# Editing a nanobody against the ovochymase CUB domain

The target is the CUB domain of ovochymase from Halocynthia roretzi: CGQLKHLIENKGNFSSINYPNIYSANSHCEWYLHASIATHYLQISLSQFSLENAYQCRYDFLTVIDVTENGNISHGPYCGNSIPHVITGHGLFHIKFRSDASLNYKGFFASFVEL

The starting nanobody, numbered sequentially along its chain: ELQLVESGGGLVQAGGSLTVSCAASGRTIAIYTMGWSRQAPGKERELVAGINLKGRTKYADSVKGRFTISRDNAKNTLYLQMNSLKPEDTAMYYCAAIFFTLRLDLGLDEYQYWGQGTQVTVSG

Folding the sequences together gives this model.
């Protein structure tokens, strides 16, 4: 992580750095998911989620932004062990993962499919 | 980084047609909402057309029905087809881009990347 990644595909996977091993400190990962067919939707499924827990997720977090014509819909930030198993969006997702200098955990594994 | 270069401007008679193009390099335009703006001498720059990542378009009232914006992501190129041209369409035409949004109600200050412009002159 630390580089932008563009995923213009009908399905795929993404994860925290080093998954299934403990993620690196000071990580900044961003994913831009774009449905391959303009009228389709995207669905993200999270099979594993474990980040450093903190008040307002100020240390480590995952944010899933559903980009829509009427403005963005933010899901999260998420940390600790709590996140919805499924997030469905409007065909464009901007996803951000951040870790700070300390306390690294297993991270997350996510898959997506075009609907 | 995204670079935008316009071309295809020139002199055209009133009632005529012209296509201007915007060649992009450095990044694919597939992940950008794109637009055309224009600035006539002594006037403020105005947005004339926009096209988002899903192909939805928006036009200024002054050009609606006469101008058509289109994109070819495979050629990394944005187009503006201008028909039924009028002397008041005389302006420098600029290509613009904003990263990863579907909004088309954008102001000029929200566009992140701009080309150098191509001159369109409509003689009467």
């Amino acid at each position: 992580c630390g580089q932008l990644k563009h995923l213009i595909e009908n399905k795929g996977n993404f994860s925290s750095i080093n998954y299934p091993n403990i993620y690196s400190a000071n990580s900044h990962c961003e994913w831009y998911l774009h449905a391959s067919i303009a009228t389709h939707y995207l669905q993200i499924s999270l099979s594993q989620f474990s980040l450093e827990n903190a008040y307002q997720c100020r240390y480590d977090f995952l944010t899933v932004i559903d980009v829509t014509e009427n403005g963005n819909i933010s899901h999260g930030p998420y940390c600790g062990n709590s996140i919805p198993h499924v997030i469905t969006g409007h065909g464009l997702f901007h996803i951000k993962f951040r870790s700070d200098a300390s306390l690294n955990y297993k991270g997350f594994f996510a898959s997506f499919v075009e609907l | 980084e995204l670079q935008l270069v316009e071309s295809g401007g020139g002199l055209v008679q009133a009632g005529g047609s012209l296509t201007v193009s915007c060649a992009a390099s450095g990044r694919t335009i597939a992940i950008y909402t794109m637009g055309w703006s224009r600035q006539a001498p002594g006037k403020e720059r105005e947005l004339v057309a926009g096209i988002n990542l899903k192909g939805r378009t928006k036009y200024a009232d002054s050009v609606k029905g006469r101008f058509t914006i289109s994109r070819d992501n495979a050629k990394n190129t944005l187009y503006l087809q201008m028909n039924s041209l009028k002397p008041e369409d005389t302006a420098m035409y600029y290509c613009a881009a904003i990263f990863f949004t579907l909004r088309l109600d954008l102001g000029l200050d929200e566009y992140q990347y701009w080309g150098q412009g191509t001159q369109v002159t409509v003689s009467g």

All structures and outcomes here are computed predictions, and none has been confirmed by experiment.

## CDR3 and the target strands around Y32 and L92

I31V+K54E+F100S+T101Q is predicted to be roughly neutral, so the starting nanobody remains the template for further edits. The variant, however, sits differently on the target. Binder F100 originally lies against target Y32, V67, L92, F93 and H94, whereas S100 only grazes target A38, G91 and L92. Binder residue 31 moves from target H6 to Y32, V67 and L92, and residue 54 trades hydrogen bonds to the backbone of target A38 and H90 for packing on H6 and I8. Both poses put a nonpolar side chain on the same patch, suggesting that it favors being covered.

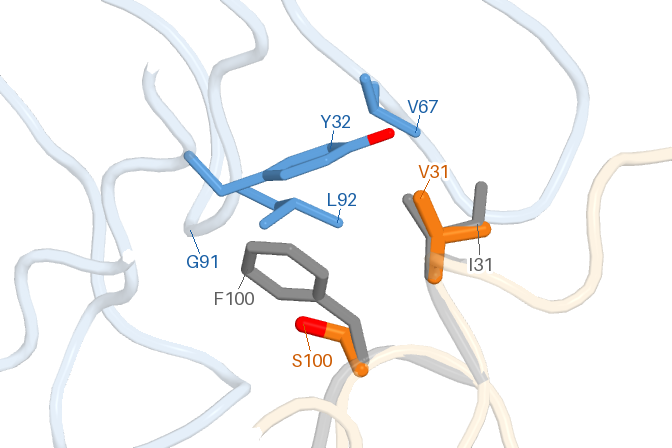
F100S and I31V near target Y32, V67 and L92, with the old binder laid onto the new pose, old side chains in gray, new ones in orange and target residues in blue. Each close-up shows one of several predicted models, with close polar atoms joined by dashes; the description keeps to bonds found in a majority of the models.

F100M+R103L ranks worse than the template. Flexible methionine replaces the ring on the target strands, and leucine replaces an arginine that brushes target E69. The variant has no reliable placement, so the loss cannot be assigned to either edit.

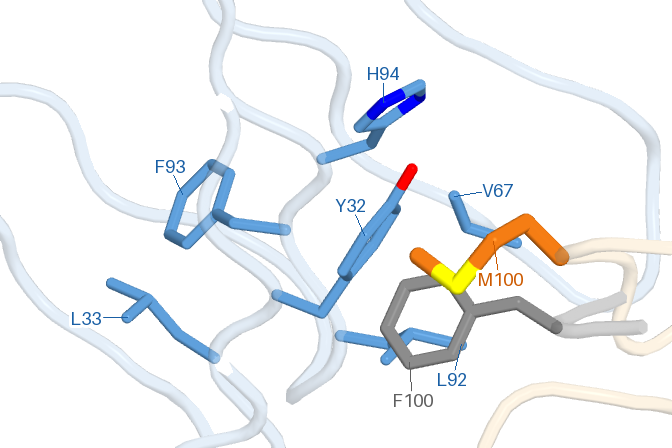
F100M beside target Y32, V67, L92, F93 and H94.

F100I alone comes out behind in the prediction, with its pose uncertain. Isoleucine is still hydrophobic, so in the template's pose the patch around target Y32 and H94 probably needs the reach and flat face of a ring as well.

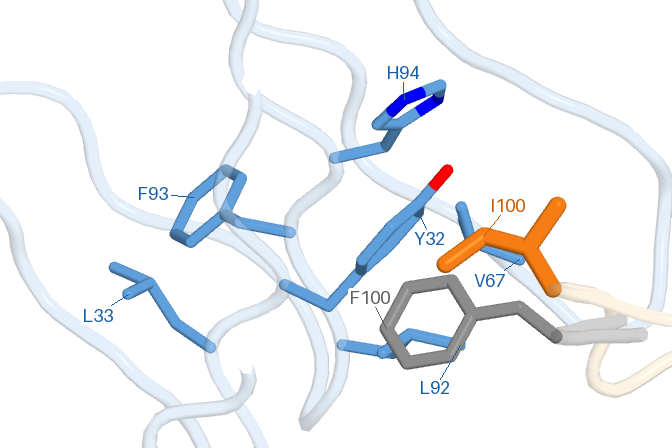
F100I beside target Y32, V67, L92, F93 and H94.

I31V+L53G+F100M+L102F is predicted to weaken binding. Besides F100, it alters binder I31 on target H6, binder L53 on target H34 and L92, and binder L102 on target T68, E69 and L92. No dependable pose emerges to show what the replacements do.

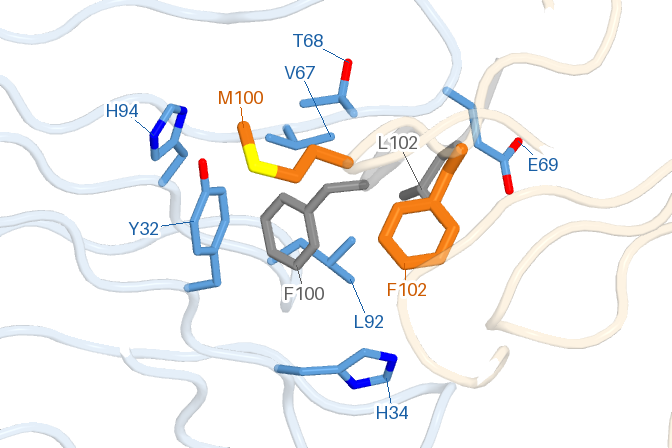
F100M and L102F, overlaid on the template's pose, near target Y32, V67, E69 and L92.

## CDR1 and CDR2 around target H34

L53P ranks better and becomes the template. Leucine's packing against target H34 and L92 disappears, and proline makes no consistent contact of its own, but binder I31 now reaches target L4 and H34. A shorter, more rigid residue may shape CDR2 or leave room for CDR1 to approach.

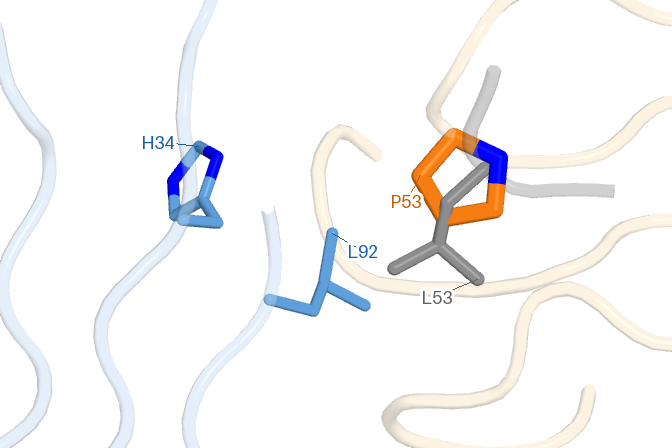
L53P with target H34 and L92.

A30I+K54L+T101A+E110D comes out far behind this template in the prediction. Binder K54's hydrogen bonds to the backbone of target A38 and H90 are beyond a leucine side chain, while the other edited positions have little or no prior contact. With the variant's placement unresolved, the contacts do not identify a cause.

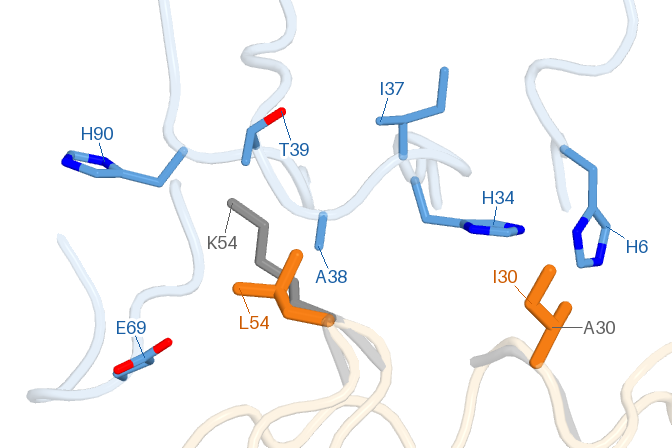
K54L and A30I, overlaid on the template's pose, near target H6, H34, A38 and H90.

I31H+R56K+F100V+T101W is predicted to be strongly deleterious. It makes binder residue 31 more polar beside target L4 and H34, alters the salt bridge partner of target E69, shrinks binder F100 and adds bulk next to it. The pose is uncertain. Losing the ring may contribute, as F100I suggests, but no edit is isolated.

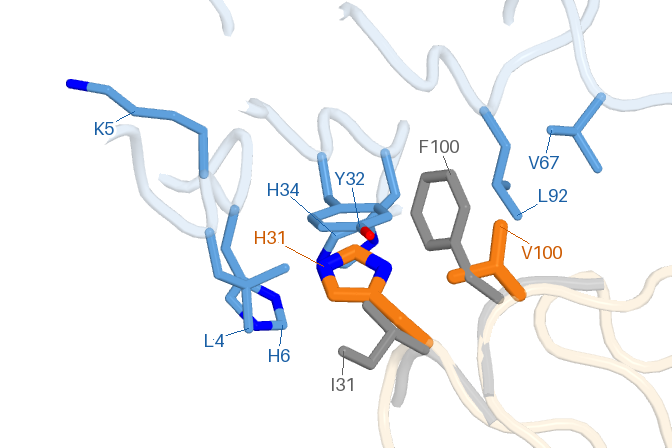
F100V and I31H, overlaid on the template's pose, near target L4, Y32, H34 and L92.

With A30I+I31F+L102A+Q112E, the nanobody is predicted to bind more tightly, and all four edits join P53 in the template. Binder I30 packs against target I8, where alanine only brushes H34. Binder F31 spreads over target H6, I8, Y32 and H34, a ring-rich surface that plausibly suits phenylalanine. Binder A102 keeps target T68 and E69 and exchanges L92 for V67, while binder E112 makes no lasting contact. Binder P53 also gains a backbone hydrogen bond to target H34. The credit belongs to the combination.

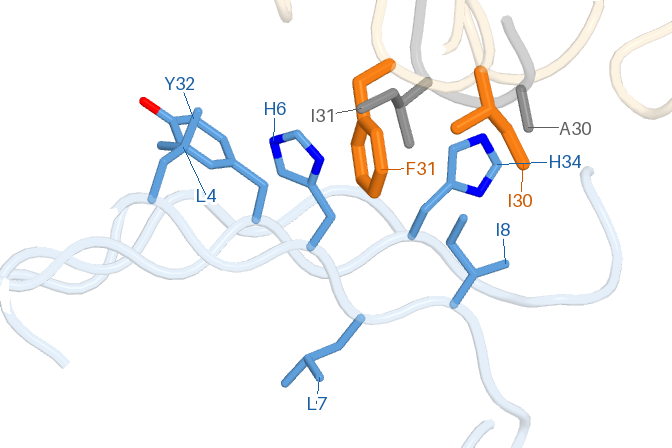
I31F and A30I among target H6, I8, Y32 and H34.

I30S+D105N ranks far worse and yields no trustworthy pose. Small, polar serine replaces the side chain resting on target I8, a plausible cost. Binder D105 has no stable target contact, but its edit could affect the shape of CDR3.

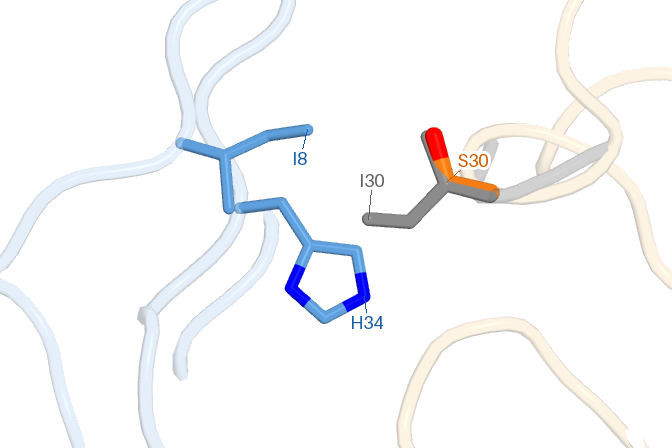
I30S, overlaid on the template's pose, near target I8 and H34.

For I30W+K54S+F99M+F100V, the prediction is much weaker binding. The edits remove the binder rings F99 and F100 from target Y32, enlarge the residue facing target I8, and shorten the one bonded to the backbone of target A38, H40 and H90. The variant cannot be placed reliably, leaving each contribution unknown.

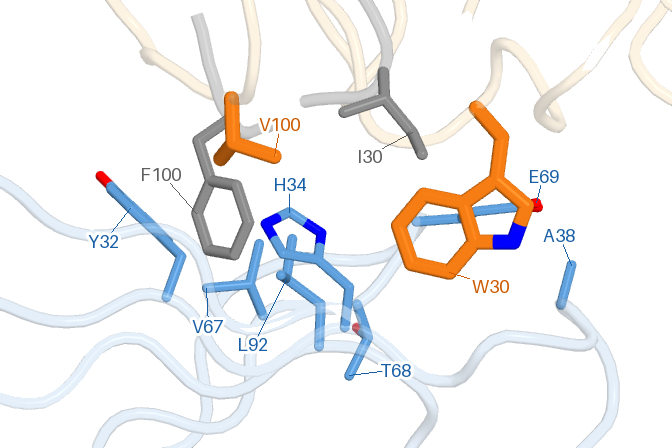
F100V and I30W with target Y32, H34, V67 and L92.

F31Y+P53I+F99Y+F100V ranks far worse, with no settled pose. Binder residues 31 and 99, both against target Y32 in the template, stay aromatic but gain hydroxyls that may be costly to bury. The proline beside target H34 and the F100 ring go too, so this does not rule out tyrosine.

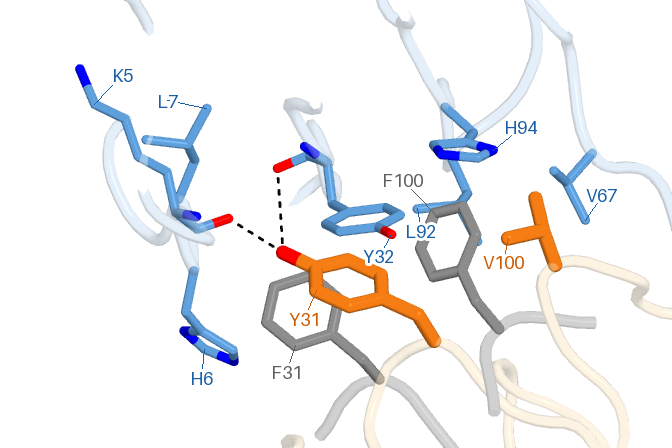
F100V and F31Y with target H6, Y32, V67 and L92.

## The rim and the target loops around A38 and E69

G55L+D109E comes out ahead in the prediction, and both edits enter the template. Neither position holds a consistent target contact before or after, so direct contacts do not explain the gain. An effect on the binder's loop shapes is possible.

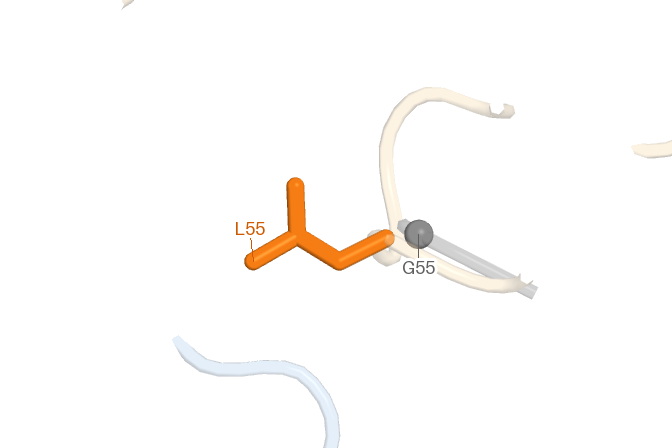
G55L, with no target residue near enough to be drawn.

R103Y is predicted to be deleterious. Arginine lightly touches target E69, and tyrosine only skims T68 and E69. Elsewhere, binder F31 loses its packing on target Y32. That change, or the removal of a positive charge near the glutamate, may account for the result.

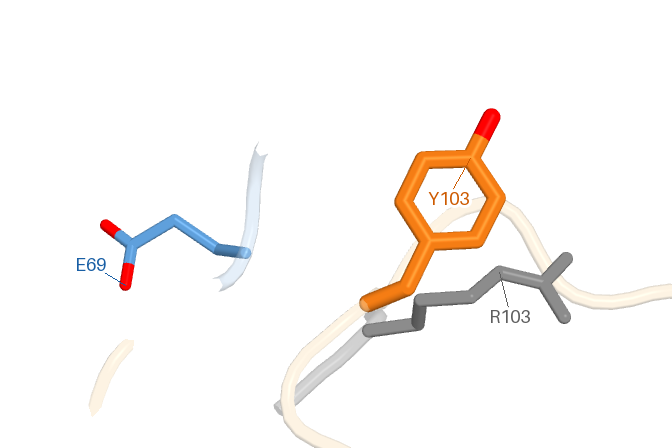
R103Y next to target E69.

K54L ranks about level with the template and is not carried forward. Lysine hydrogen-bonds to the backbone of target A38, H40 and H90 and leans on A38 and L92, while leucine simply packs against G91 and L92. Nonpolar contact may offset the lost bonds. This also suggests that K54L alone does not explain the large drop for A30I+K54L+T101A+E110D, although the templates differ.

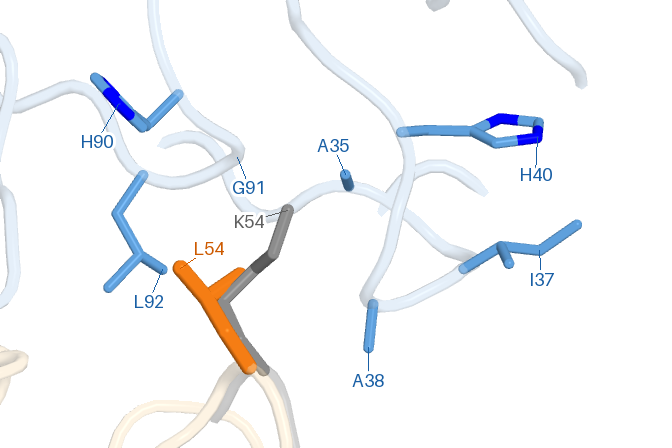
K54L among target A38, H40, H90, G91 and L92.

## Binder residues facing target E9 and V67

I30A+A102L, which restores two starting residues, is predicted to bind more weakly. Binder I30 only grazes target E9 and H34 in this template, and A30 makes a backbone hydrogen bond to H34. Binder L102 swaps target V67 for L92. Meanwhile, binder F31 gains target L33, but binder K54 loses its bond to target H90 and its packing on L92. The larger residue 102 may compete for space around target L92, though the two edits are not separated.

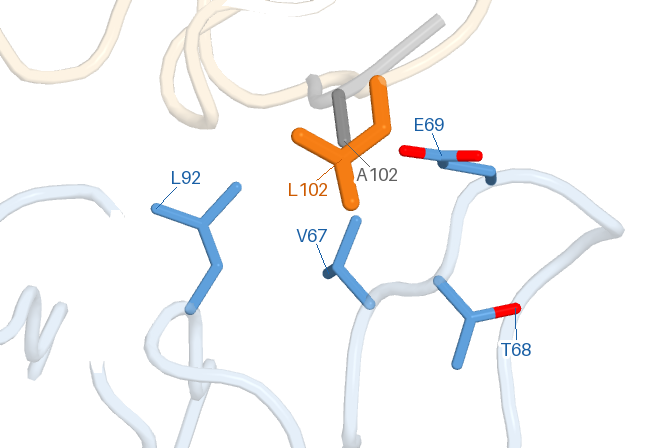
A102L beside target V67, T68, E69 and L92.

I30R+F31I+T101D+A102L falls far behind in the prediction. It removes the binder ring now lying on target L7, E9, Y32 and H34, introduces charges at two lightly contacting positions, and enlarges the alanine against target V67. These changes may suit the largely nonpolar site poorly, but there is no credible pose to check.

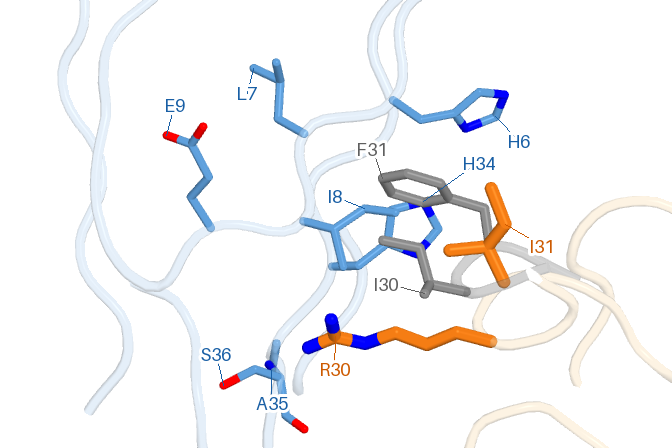
F31I and I30R with target L7, I8, E9 and H34.

## The interface as a whole

The best design carries A30I+I31F+L53P+G55L+L102A+D109E+Q112E. It ranks far better than the start, and its interface is predicted with moderate confidence.

Its sequence: ELQLVESGGGLVQAGGSLTVSCAASGRTIIFYTMGWSRQAPGKERELVAGINPKLRTKYADSVKGRFTISRDNAKNTLYLQMNSLKPEDTAMYYCAAIFFTARLDLGLEEYEYWGQGTQVTVSG

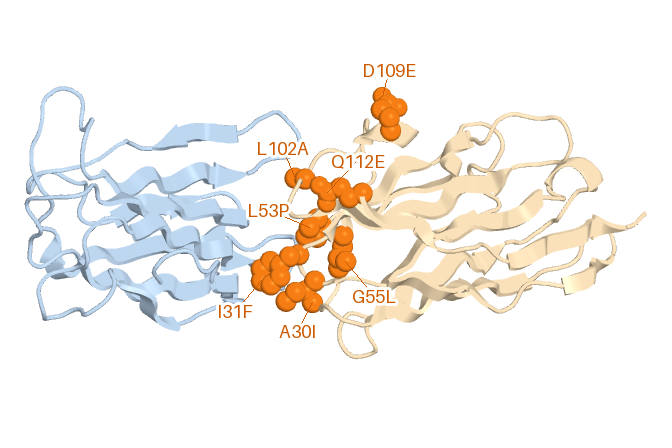
The whole complex, with the target in pale blue, the binder in pale orange and side chains that differ from the start as orange spheres.

The predictions favor aromatic side chains across this target's strands: binder F100 on target Y32, V67, L92, F93 and H94, binder F31 on target L7, E9, Y32 and H34, and binder F99 on target L7 and Y32. Of these, only F100 is supported by a single edit.

Around the rings, they favor proline at binder position 53, beside target H34 and L92. Isoleucine at 30, alanine at 102 and the noncontacting pair L55 and E109 are favored within combinations. Binder position 54 accepts either lysine's hydrogen bonds or leucine's packing. Near target E69, the best design keeps positive charge through the R56 salt bridge and R103.

In this pose, the predictions argue against replacing binder F100 with an aliphatic residue or R103 with tyrosine, and against shrinking residue 30 while enlarging residue 102.